# Fitting an antibody to a tryptophan-bearing loop

A tryptophan stands out in this binding site, set in a loop between two nearby glutamates. The target is a carboxypeptidase-like regulatory domain-containing protein from Aeoliella straminimaris, and the binder is an antibody Fv. All structures and binding effects here are computed, and none has been tested by experiment.

Target sequence: MNRPGFSRLAFSMAAALLLSGCSTSDPMAVVTGVVTVGTTPVGPCSVQFHPVGGGRPIATTTEGEGSYQIALPPGTYNVVVRPSVHLPEGWKEGDPVPDPPVAVPKDYTQATTTKLQVKVEQPQDFTKDLQM

Starting Fv: VH: QVQLQESGPGLVKPSQTLSLTCTVSGDSINKYNWNWIRQPPGKGLEYIGYIYIDGSTNYNPSLKSRVTISRDTSKNQFSLKLSSVTAADTAVYYCASGTLKYWGQGTLVTVSS VL: DVVMTQTPLSLPVTLGQPASISCKSSQSLLSDKGYLFVNWFQQRPGQSPKRLISLGFTRDSGVPDRFSGSGSGTDFTLKISRVEAEDVGVYYCWQALKAPRTFGQGTKLEIK

Predicted structure:
Amino acid sequence: MNRPGFSRLAFSMAAALLLSGCSTSDPMAVVTGVVTVGTTPVGPCSVQFHPVGGGRPIATTTEGEGSYQIALPPGTYNVVVRPSVHLPEGWKEGDPVPDPPVAVPKDYTQATTTKLQVKVEQPQDFTKDLQM
Amino acid sequence: QVQLQESGPGLVKPSQTLSLTCTVSGDSINKYNWNWIRQPPGKGLEYIGYIYIDGSTNYNPSLKSRVTISRDTSKNQFSLKLSSVTAADTAVYYCASGTLKYWGQGTLVTVSS
Amino acid sequence: DVVMTQTPLSLPVTLGQPASISCKSSQSLLSDKGYLFVNWFQQRPGQSPKRLISLGFTRDSGVPDRFSGSGSGTDFTLKISRVEAEDVGVYYCWQALKAPRTFGQGTKLEIK
Repeated sequence: MNRPGFSRLAFSMAAALLLSGCSTSDPMAVVTGVVTVGTTPVGPCSVQFHPVGGGRPIATTTEGEGSYQIALPPGTYNVVVRPSVHLPEGWKEGDPVPDPPVAVPKDYTQATTTKLQVKVEQPQDFTKDLQM
Repeated sequence: QVQLQESGPGLVKPSQTLSLTCTVSGDSINKYNWNWIRQPPGKGLEYIGYIYIDGSTNYNPSLKSRVTISRDTSKNQFSLKLSSVTAADTAVYYCASGTLKYWGQGTLVTVSS
Repeated sequence: DVVMTQTPLSLPVTLGQPASISCKSSQSLLSDKGYLFVNWFQQRPGQSPKRLISLGFTRDSGVPDRFSGSGSGTDFTLKISRVEAEDVGVYYCWQALKAPRTFGQGTKLEIK
């Protein structure tokens, strides 16, 4: 990327790109791992990364083997795990949301009580398993 | 596997009633709520209404005076009737399951003299 | 009626880059169990809509893991982490918490 034709990386990611697009030029870490209760992988679940200090959470899902992958900017995140749930085909407005088939400890289902935390210090990929 | 297929006339004259049927296969119609949705050419999806398992209905208020959704459990079908049509009712009409997981392929209905 | 407002209405994206589609509701769609009563649909050219995400976060079976949902009360986002050629189409948000059930206007995703 330091070739003259594409300019020094300063480069197509210059201030104009940073101002116009943000998301394509934002430094990110790809974080991967496995979500478990004890040693048992859990899925399918939603895995939600709530920035400490506020802001919009970023989410991904696990599969049945508990694996997840997400791109995160640098920051500290409280991690919420919610079992995936689908409304039954006969669900009517006002009906309760069904209980999920997969059990996740209650404290990990809310940002205010979760003990799971991920810190992204640099935009460099890493593995972080999440044990509940 | 639930499968849905719309059927009915592709051309309807103004002021007439548009009548469509959705045939359901792969499961009993009595286990689901059912929806009708439409899409005018080149435009977005517009919700028409639905029928609950208990037979009660809920309609888009903008269409409510002209819409009837019903079902026939013996044929495993549900249907849409839209009265007093105009050219503005020209659209692709879709039937879908209660959570919109299963969709028919859609059928174009043109309202024209 | 709950109004669902999508932005942008047109979204040109370079292959391999992320895409983000916003939907805002005129009323909260948050349940007491922390689920968001918003679903996301993909309509490829010439096809019926296909459900991607339900209850704000739950990816349907067979939907690639590059699709994810997020949001809070009245703000919802569909993200595609790396856009592929097959992702071309129109994306809709939809709510069923309050009758009548309503769609957003759609966001047309195109490869530029």

The prefixes H: and L: mark the binder's heavy and light chains, while unprefixed residues belong to the target. Numbering is sequential along each chain.

In the starting model, L:F37 rests against W91, L87 and V97. Heavy-chain loops surround E89, and L:R101 forms a salt bridge with E93. CDR-L2 reaches across to the strands carrying S46, Q48 and T61. Each mutant is built from, and compared with, the incumbent, meaning the best design so far.

## Mutant 1: H:N33T/L:F57L

This variant shows better predicted binding. In CDR-H1, threonine preserves asparagine's hydrogen bonds to the backbone of E89, G90 and W91. In CDR-L2, leucine only grazes S46 and Q48, where phenylalanine packed. Elsewhere, H:K31 gains a backbone hydrogen bond with G90, while H:D54 loses its salt bridge to K92. Neither substitution can be credited alone, and both enter the new incumbent.

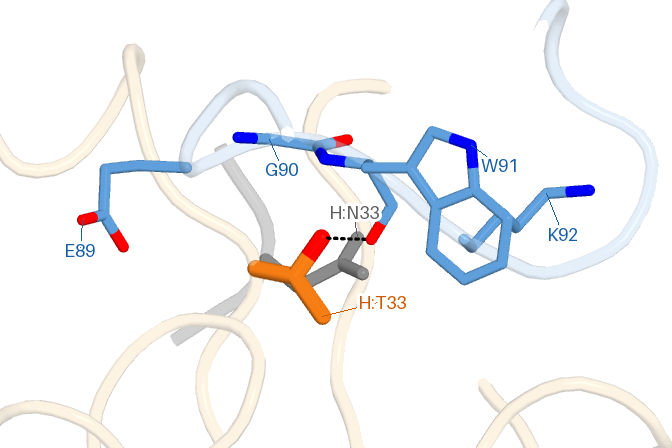
H:N33T beside target E89, G90, W91 and K92, with the old side chain gray, the new one orange and target residues blue. Each close-up shows one of several predicted models, with close polar atoms joined by dashes; the text goes by what most predictions agree on, which may be fewer bonds.

## Mutant 2: H:T99N/H:K101E/L:A96L

Against the incumbent, this variant's predicted binding is judged worse. In CDR-H3, H:N99 replaces threonine's glancing contacts with hydrogen bonds to the L87 and P88 backbone. In CDR-L3, leucine packs against W91, which alanine hardly reached. However, H:E101 puts a negative charge near E89 in place of a positive one, so repulsion may contribute.

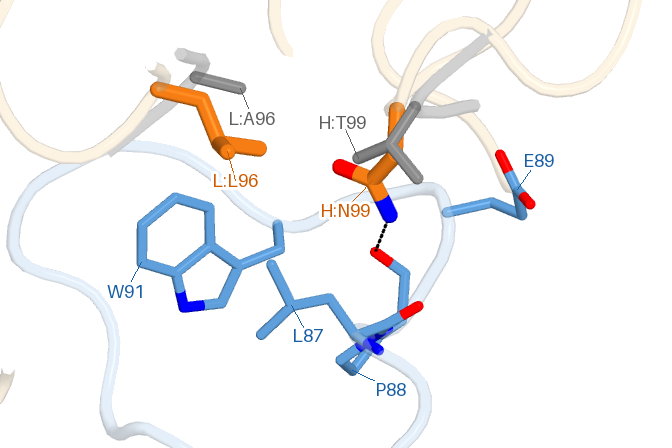
H:T99N/L:A96L with target L87, P88, E89 and W91.

## Mutant 3: H:T99N/L:A96L

The predicted binding outlook for this pair is negative. Asparagine again bonds to the loop backbone, and leucine meets L87 and W91. With H:K101 intact, repulsion at that position cannot be the explanation. The light chain loses packing against S84, R82 and T61, suggesting that local gains come at a cost elsewhere.

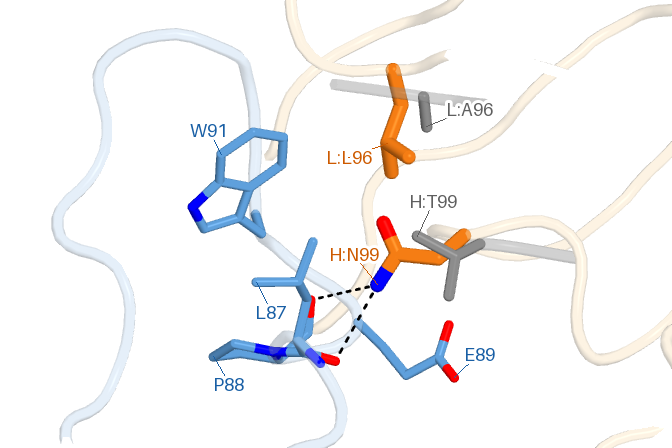
H:T99N/L:A96L near target L87, P88, E89 and W91.

## Mutant 4: H:K31R/L:L57S/L:T58I

This variant shows poorer modelled binding. H:R31 keeps the G90 hydrogen bond, which needs only backbone atoms, and L:S57 remains at the margin of the interface. Isoleucine at L:58 gives up threonine's hydrogen bond to S84 and its packing with C45 and T61, lying against S84 and V85 instead. Losing that hold on the strands may matter.

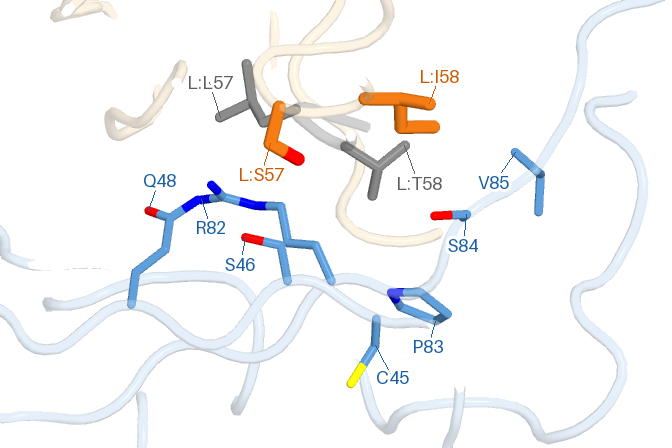
L:T58I/L:L57S with target C45, S46, Q48 and R82 through V85.

## Mutant 5: H:Y52L/L:L36G

Compared with the incumbent, predicted binding is judged far worse. In CDR-H2, H:Y52 had packed against K92 and hydrogen-bonded to D95, while L:L36 in CDR-L1 had leaned on R82. Leucine lacks tyrosine's hydroxyl, and glycine removes a side chain while adding flexibility. Either could hurt, but the mutant cannot be placed reliably on the target, so its contacts are unknown.

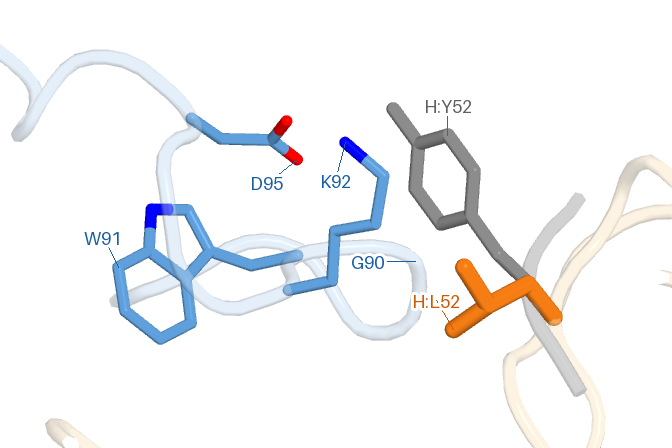
H:Y52L with target G90, W91, K92 and D95.

## Mutant 6: L:L57F/L:T58I/L:A96L

The computed outlook for binding is negative. The restored phenylalanine packs against S46 and R82 through S84, and L:L96 reaches W91. Yet L:I58 again forfeits the C45 and T61 contacts and the S84 hydrogen bond. This repetition casts suspicion on isoleucine without isolating it.

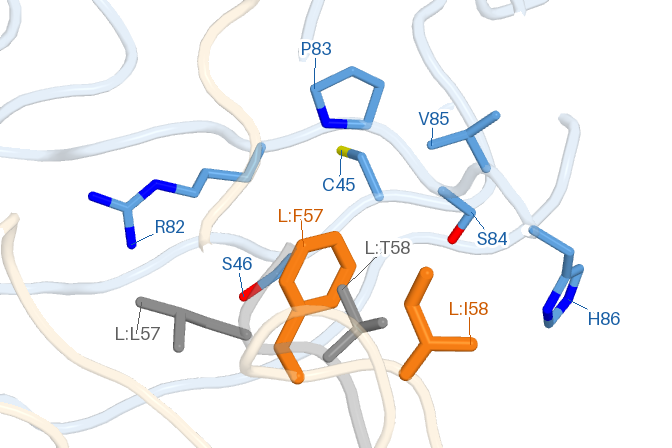
L:L57F/L:T58I beside target C45, S46 and R82 through H86.

## Mutant 7: H:K31S/H:T99W/L:L57N

This variant shows much poorer predicted binding. H:W99 spreads over L87, E89 and W91, and L:N57 bonds to the P83 backbone. Meanwhile, H:S31 loses the G90 hydrogen bond, and H:T33 loses its G90 packing and W91 bond. Plausibly, the bulky indole makes its contacts at the expense of CDR-H1.

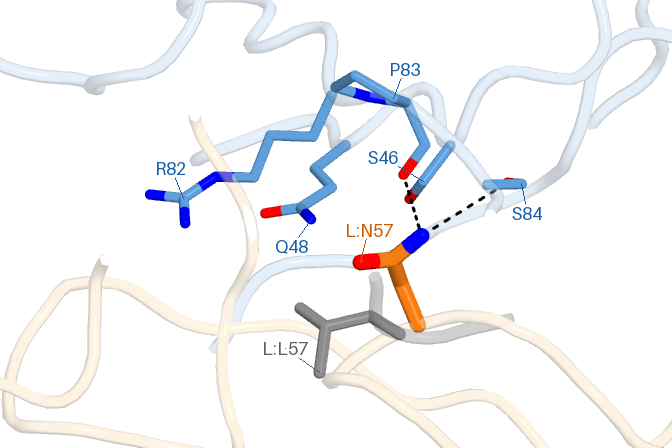
L:L57N near target S46, Q48 and R82 through S84, with the old binder laid onto the new pose.

## Mutant 8: H:Y52D/H:T99W/L:F37M

Set against the incumbent, this variant is predicted to bind far worse. It removes the aromatic ring beside K92 and D95 and the one beside W91 and V97, while enlarging H:99. Aspartate at H:52 might also repel D95. No dependable bound arrangement emerges, so these explanations remain conjecture.

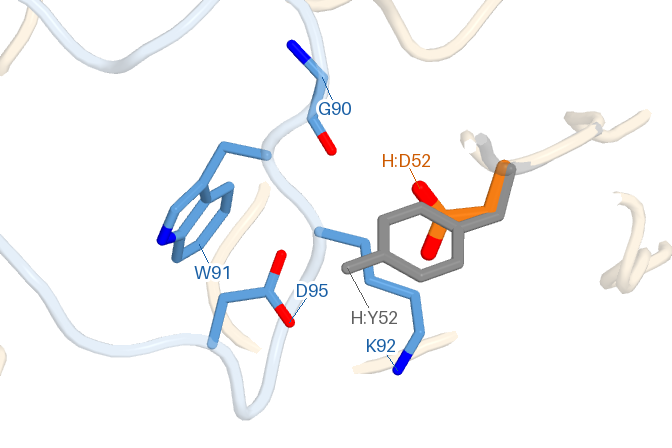
H:Y52D near target G90, W91, K92 and D95, with the variant laid onto the earlier design's pose.

## Mutant 9: L:F37V/L:R59S

The predicted binding outlook is strongly negative. Valine in CDR-L1 only brushes L87, whereas phenylalanine packed against W91 and V97. L:S59 loses arginine's light contact with A59 through T61, and the binder shifts on the target. The ring at L:37 may therefore help seat the Fv on the loop's hydrophobic face.

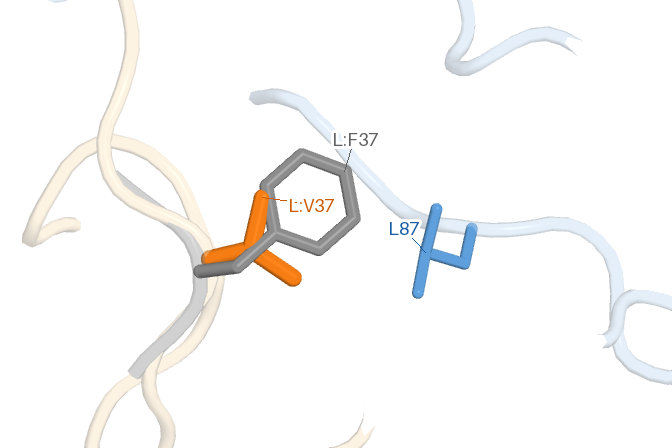
L:F37V beside target L87, with the old binder laid onto the new pose.

## Mutant 10: L:T58V/L:A96L

This variant shows better computed binding. Valine is close to threonine in shape, and although it cannot make the hydroxyl's hydrogen bonds, it keeps C45 and T61 and adds P44. The S84 bond thus looks dispensable, and isoleucine's difficulty may have been size. L:L96 packs against W91, as it did in losing mutants, so its value is unclear. Both substitutions join the incumbent.

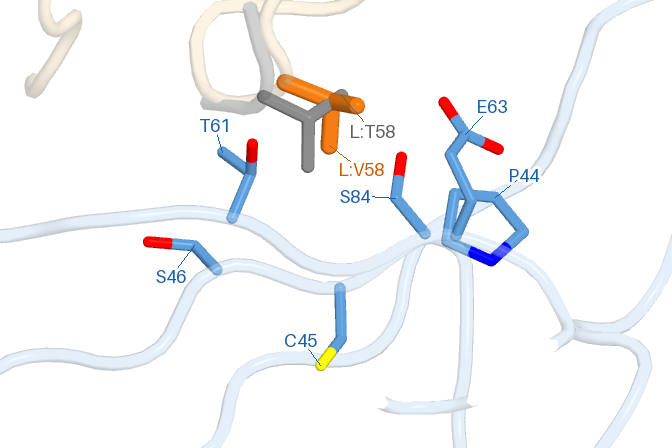
L:T58V among target P44, C45, S46, T61, E63 and S84.

## Mutant 11: L:D32F/L:L55Q

Against the new incumbent, predicted binding is judged far worse. L:D32 had skimmed V97, and phenylalanine finds no lasting partner. L:Q55 still meets L87, but offers a polar amide where leucine matched a hydrophobic surface. That mismatch may contribute, along with lost packing between L:V58 and C45 and between H:T99 and E89.

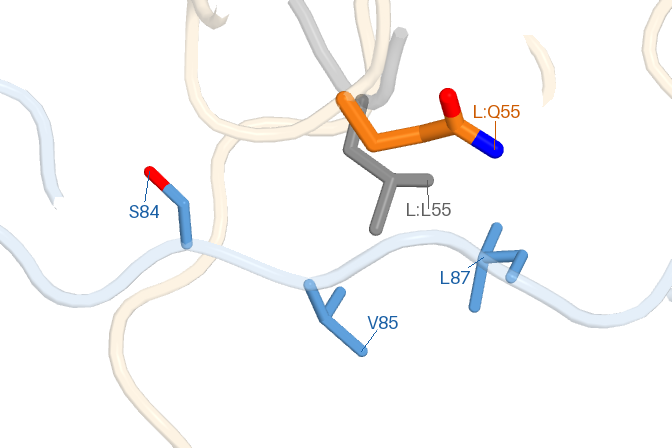
L:L55Q with target S84, V85 and L87.

## Mutant 12: H:Y32L/H:S97H/L:A99L

The modelled binding outlook is strongly negative. H:L32 and L:L99 retain their predecessors' contacts with E89 and E93, respectively. Histidine at H:97 touches E89 but loses serine's hydrogen bond, and the neighbouring H:G98 backbone bond disappears too. An enclosed carboxylate needs well-placed donors, and the larger side chain may disturb their arrangement.

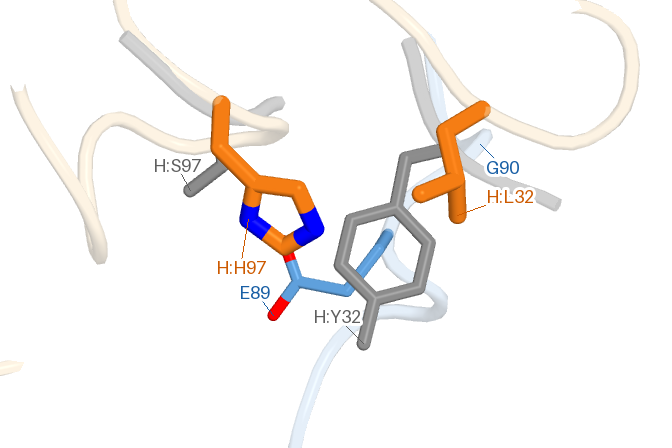
H:Y32L/H:S97H beside target E89 and G90.

## Mutant 13: H:T99N/L:S31N/L:G56D

This variant shows better predicted binding. In CDR-L2, where glycine had no stable contact, L:D56 packs against R82 and P83 and forms a salt bridge with R82. H:N99 exchanges threonine's side-chain bond to E89 for one to the L87 backbone, while L:N31, like serine, only grazes V97. Since H:T99N also appeared in losing mutants, the new charge pair is the likelier explanation, though it is not isolated. All three substitutions carry forward.

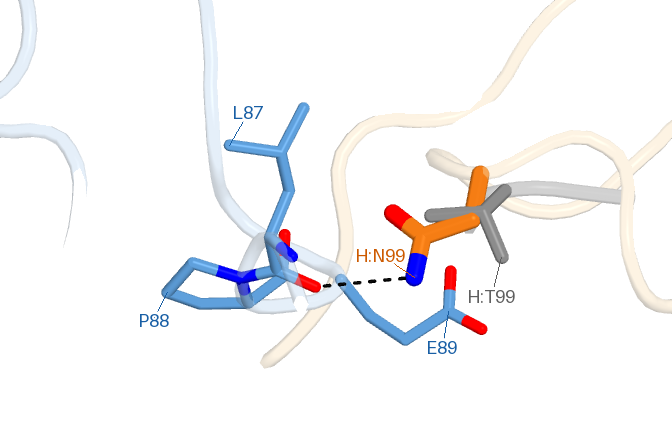
H:T99N with target L87, P88 and E89.

## Mutant 14: H:N99F/L:R59G

Relative to this incumbent, computed binding is judged worse. H:F99 packs along the loop but loses the hydrogen bonds to L87 and E89, and H:T33 lets go of G90. As with tryptophan, a large ring here seems to unsettle CDR-H1. L:G59 keeps the backbone bond to T61 but sacrifices arginine's packing, another possible cost.

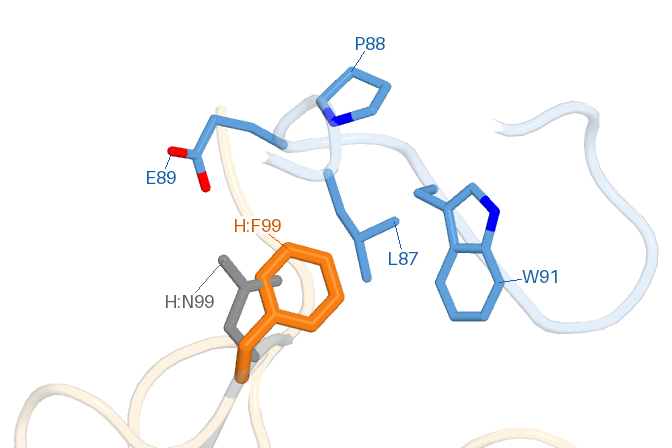
H:N99F against target L87, P88, E89 and W91.

## Mutant 15: L:D56Y/L:R59H

The predicted outlook for binding is strongly negative. Neither new side chain holds a steady contact, so the salt bridge to R82 and the grip of L:59 on T61 vanish together. L:F37 also loses V97. Tyrosine's bulk appears to be a poor replacement for a complementary charge, although histidine may share the blame.

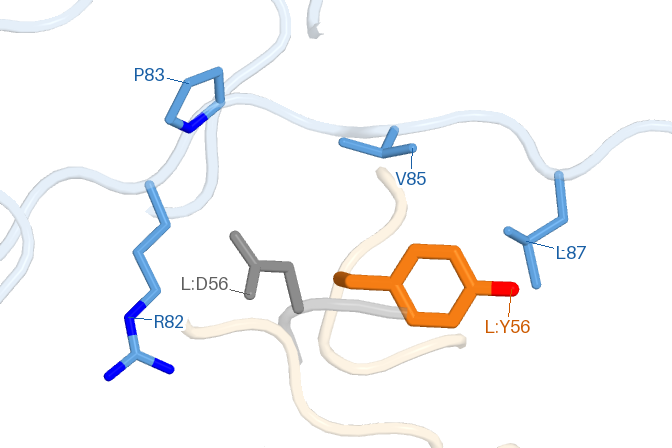
L:D56Y with target R82, P83, V85 and L87.

## Mutant 16: L:G34E/L:L55Y

This variant shows much poorer modelled binding. In CDR-L1, L:E34 keeps glycine's backbone bond to R82 without adding a salt bridge. L:Y55 retains L87 but loses V85, and packing is also lost between H:Y52 and W91 and between L:F37 and V97. Either larger residue could distort the fit, though the contacts only partly explain so large a drop.

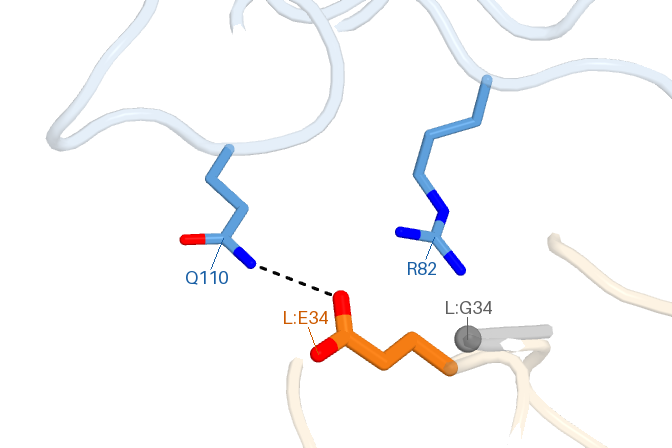
L:G34E beside target R82 and Q110.

## The resulting design

The best design is mutant 13, which is predicted to bind far better than the start and has a confidently modelled interface. It carries H:N33T/H:T99N/L:S31N/L:G56D/L:F57L/L:T58V/L:A96L.

Final Fv: VH: QVQLQESGPGLVKPSQTLSLTCTVSGDSINKYTWNWIRQPPGKGLEYIGYIYIDGSTNYNPSLKSRVTISRDTSKNQFSLKLSSVTAADTAVYYCASGNLKYWGQGTLVTVSS VL: DVVMTQTPLSLPVTLGQPASISCKSSQSLLNDKGYLFVNWFQQRPGQSPKRLISLDLVRDSGVPDRFSGSGSGTDFTLKISRVEAEDVGVYYCWQLLKAPRTFGQGTKLEIK

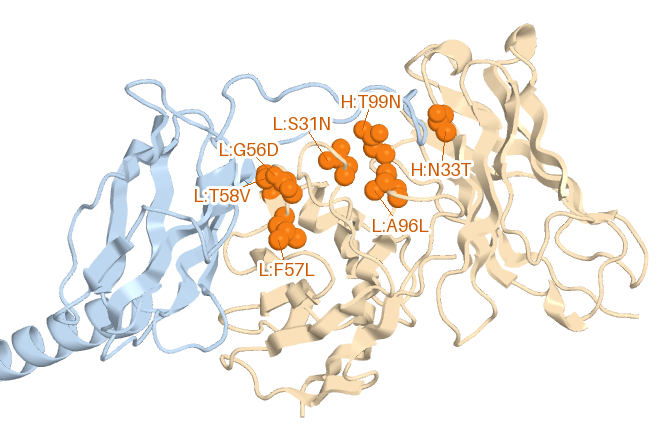
The whole final complex, with the target pale blue, the binder pale orange and side chains that differ from the start as orange spheres.

## What this target wants

Along the loop from L87 to D95, the predictions favor compact hydrogen-bonding residues: H:T33 against the backbone, H:S97 and H:G98 around E89, and asparagine or threonine at H:99. Aromatic rings at H:Y50, H:Y52 and L:F37 cover W91 and its neighbours, with leucines at L:55 and L:96 completing the hydrophobic packing.

At the adjoining strands, they favor a compact valine at L:58, arginine at L:59 against T61, and aspartate at L:56 facing R82. Positive charges at L:K33 and L:R101 complement D99 and E93.

The predictions argue against removing the rings at H:52 and L:37, placing bulky rings at H:97 or H:99, replacing L:L55 with glutamine or tyrosine, and enlarging L:58 to isoleucine. An added negative charge beside E89 also looks unpromising. Because every mutant combines substitutions, these preferences are inferences. Across them, a new contact is best judged together with what the rest of the interface gives up.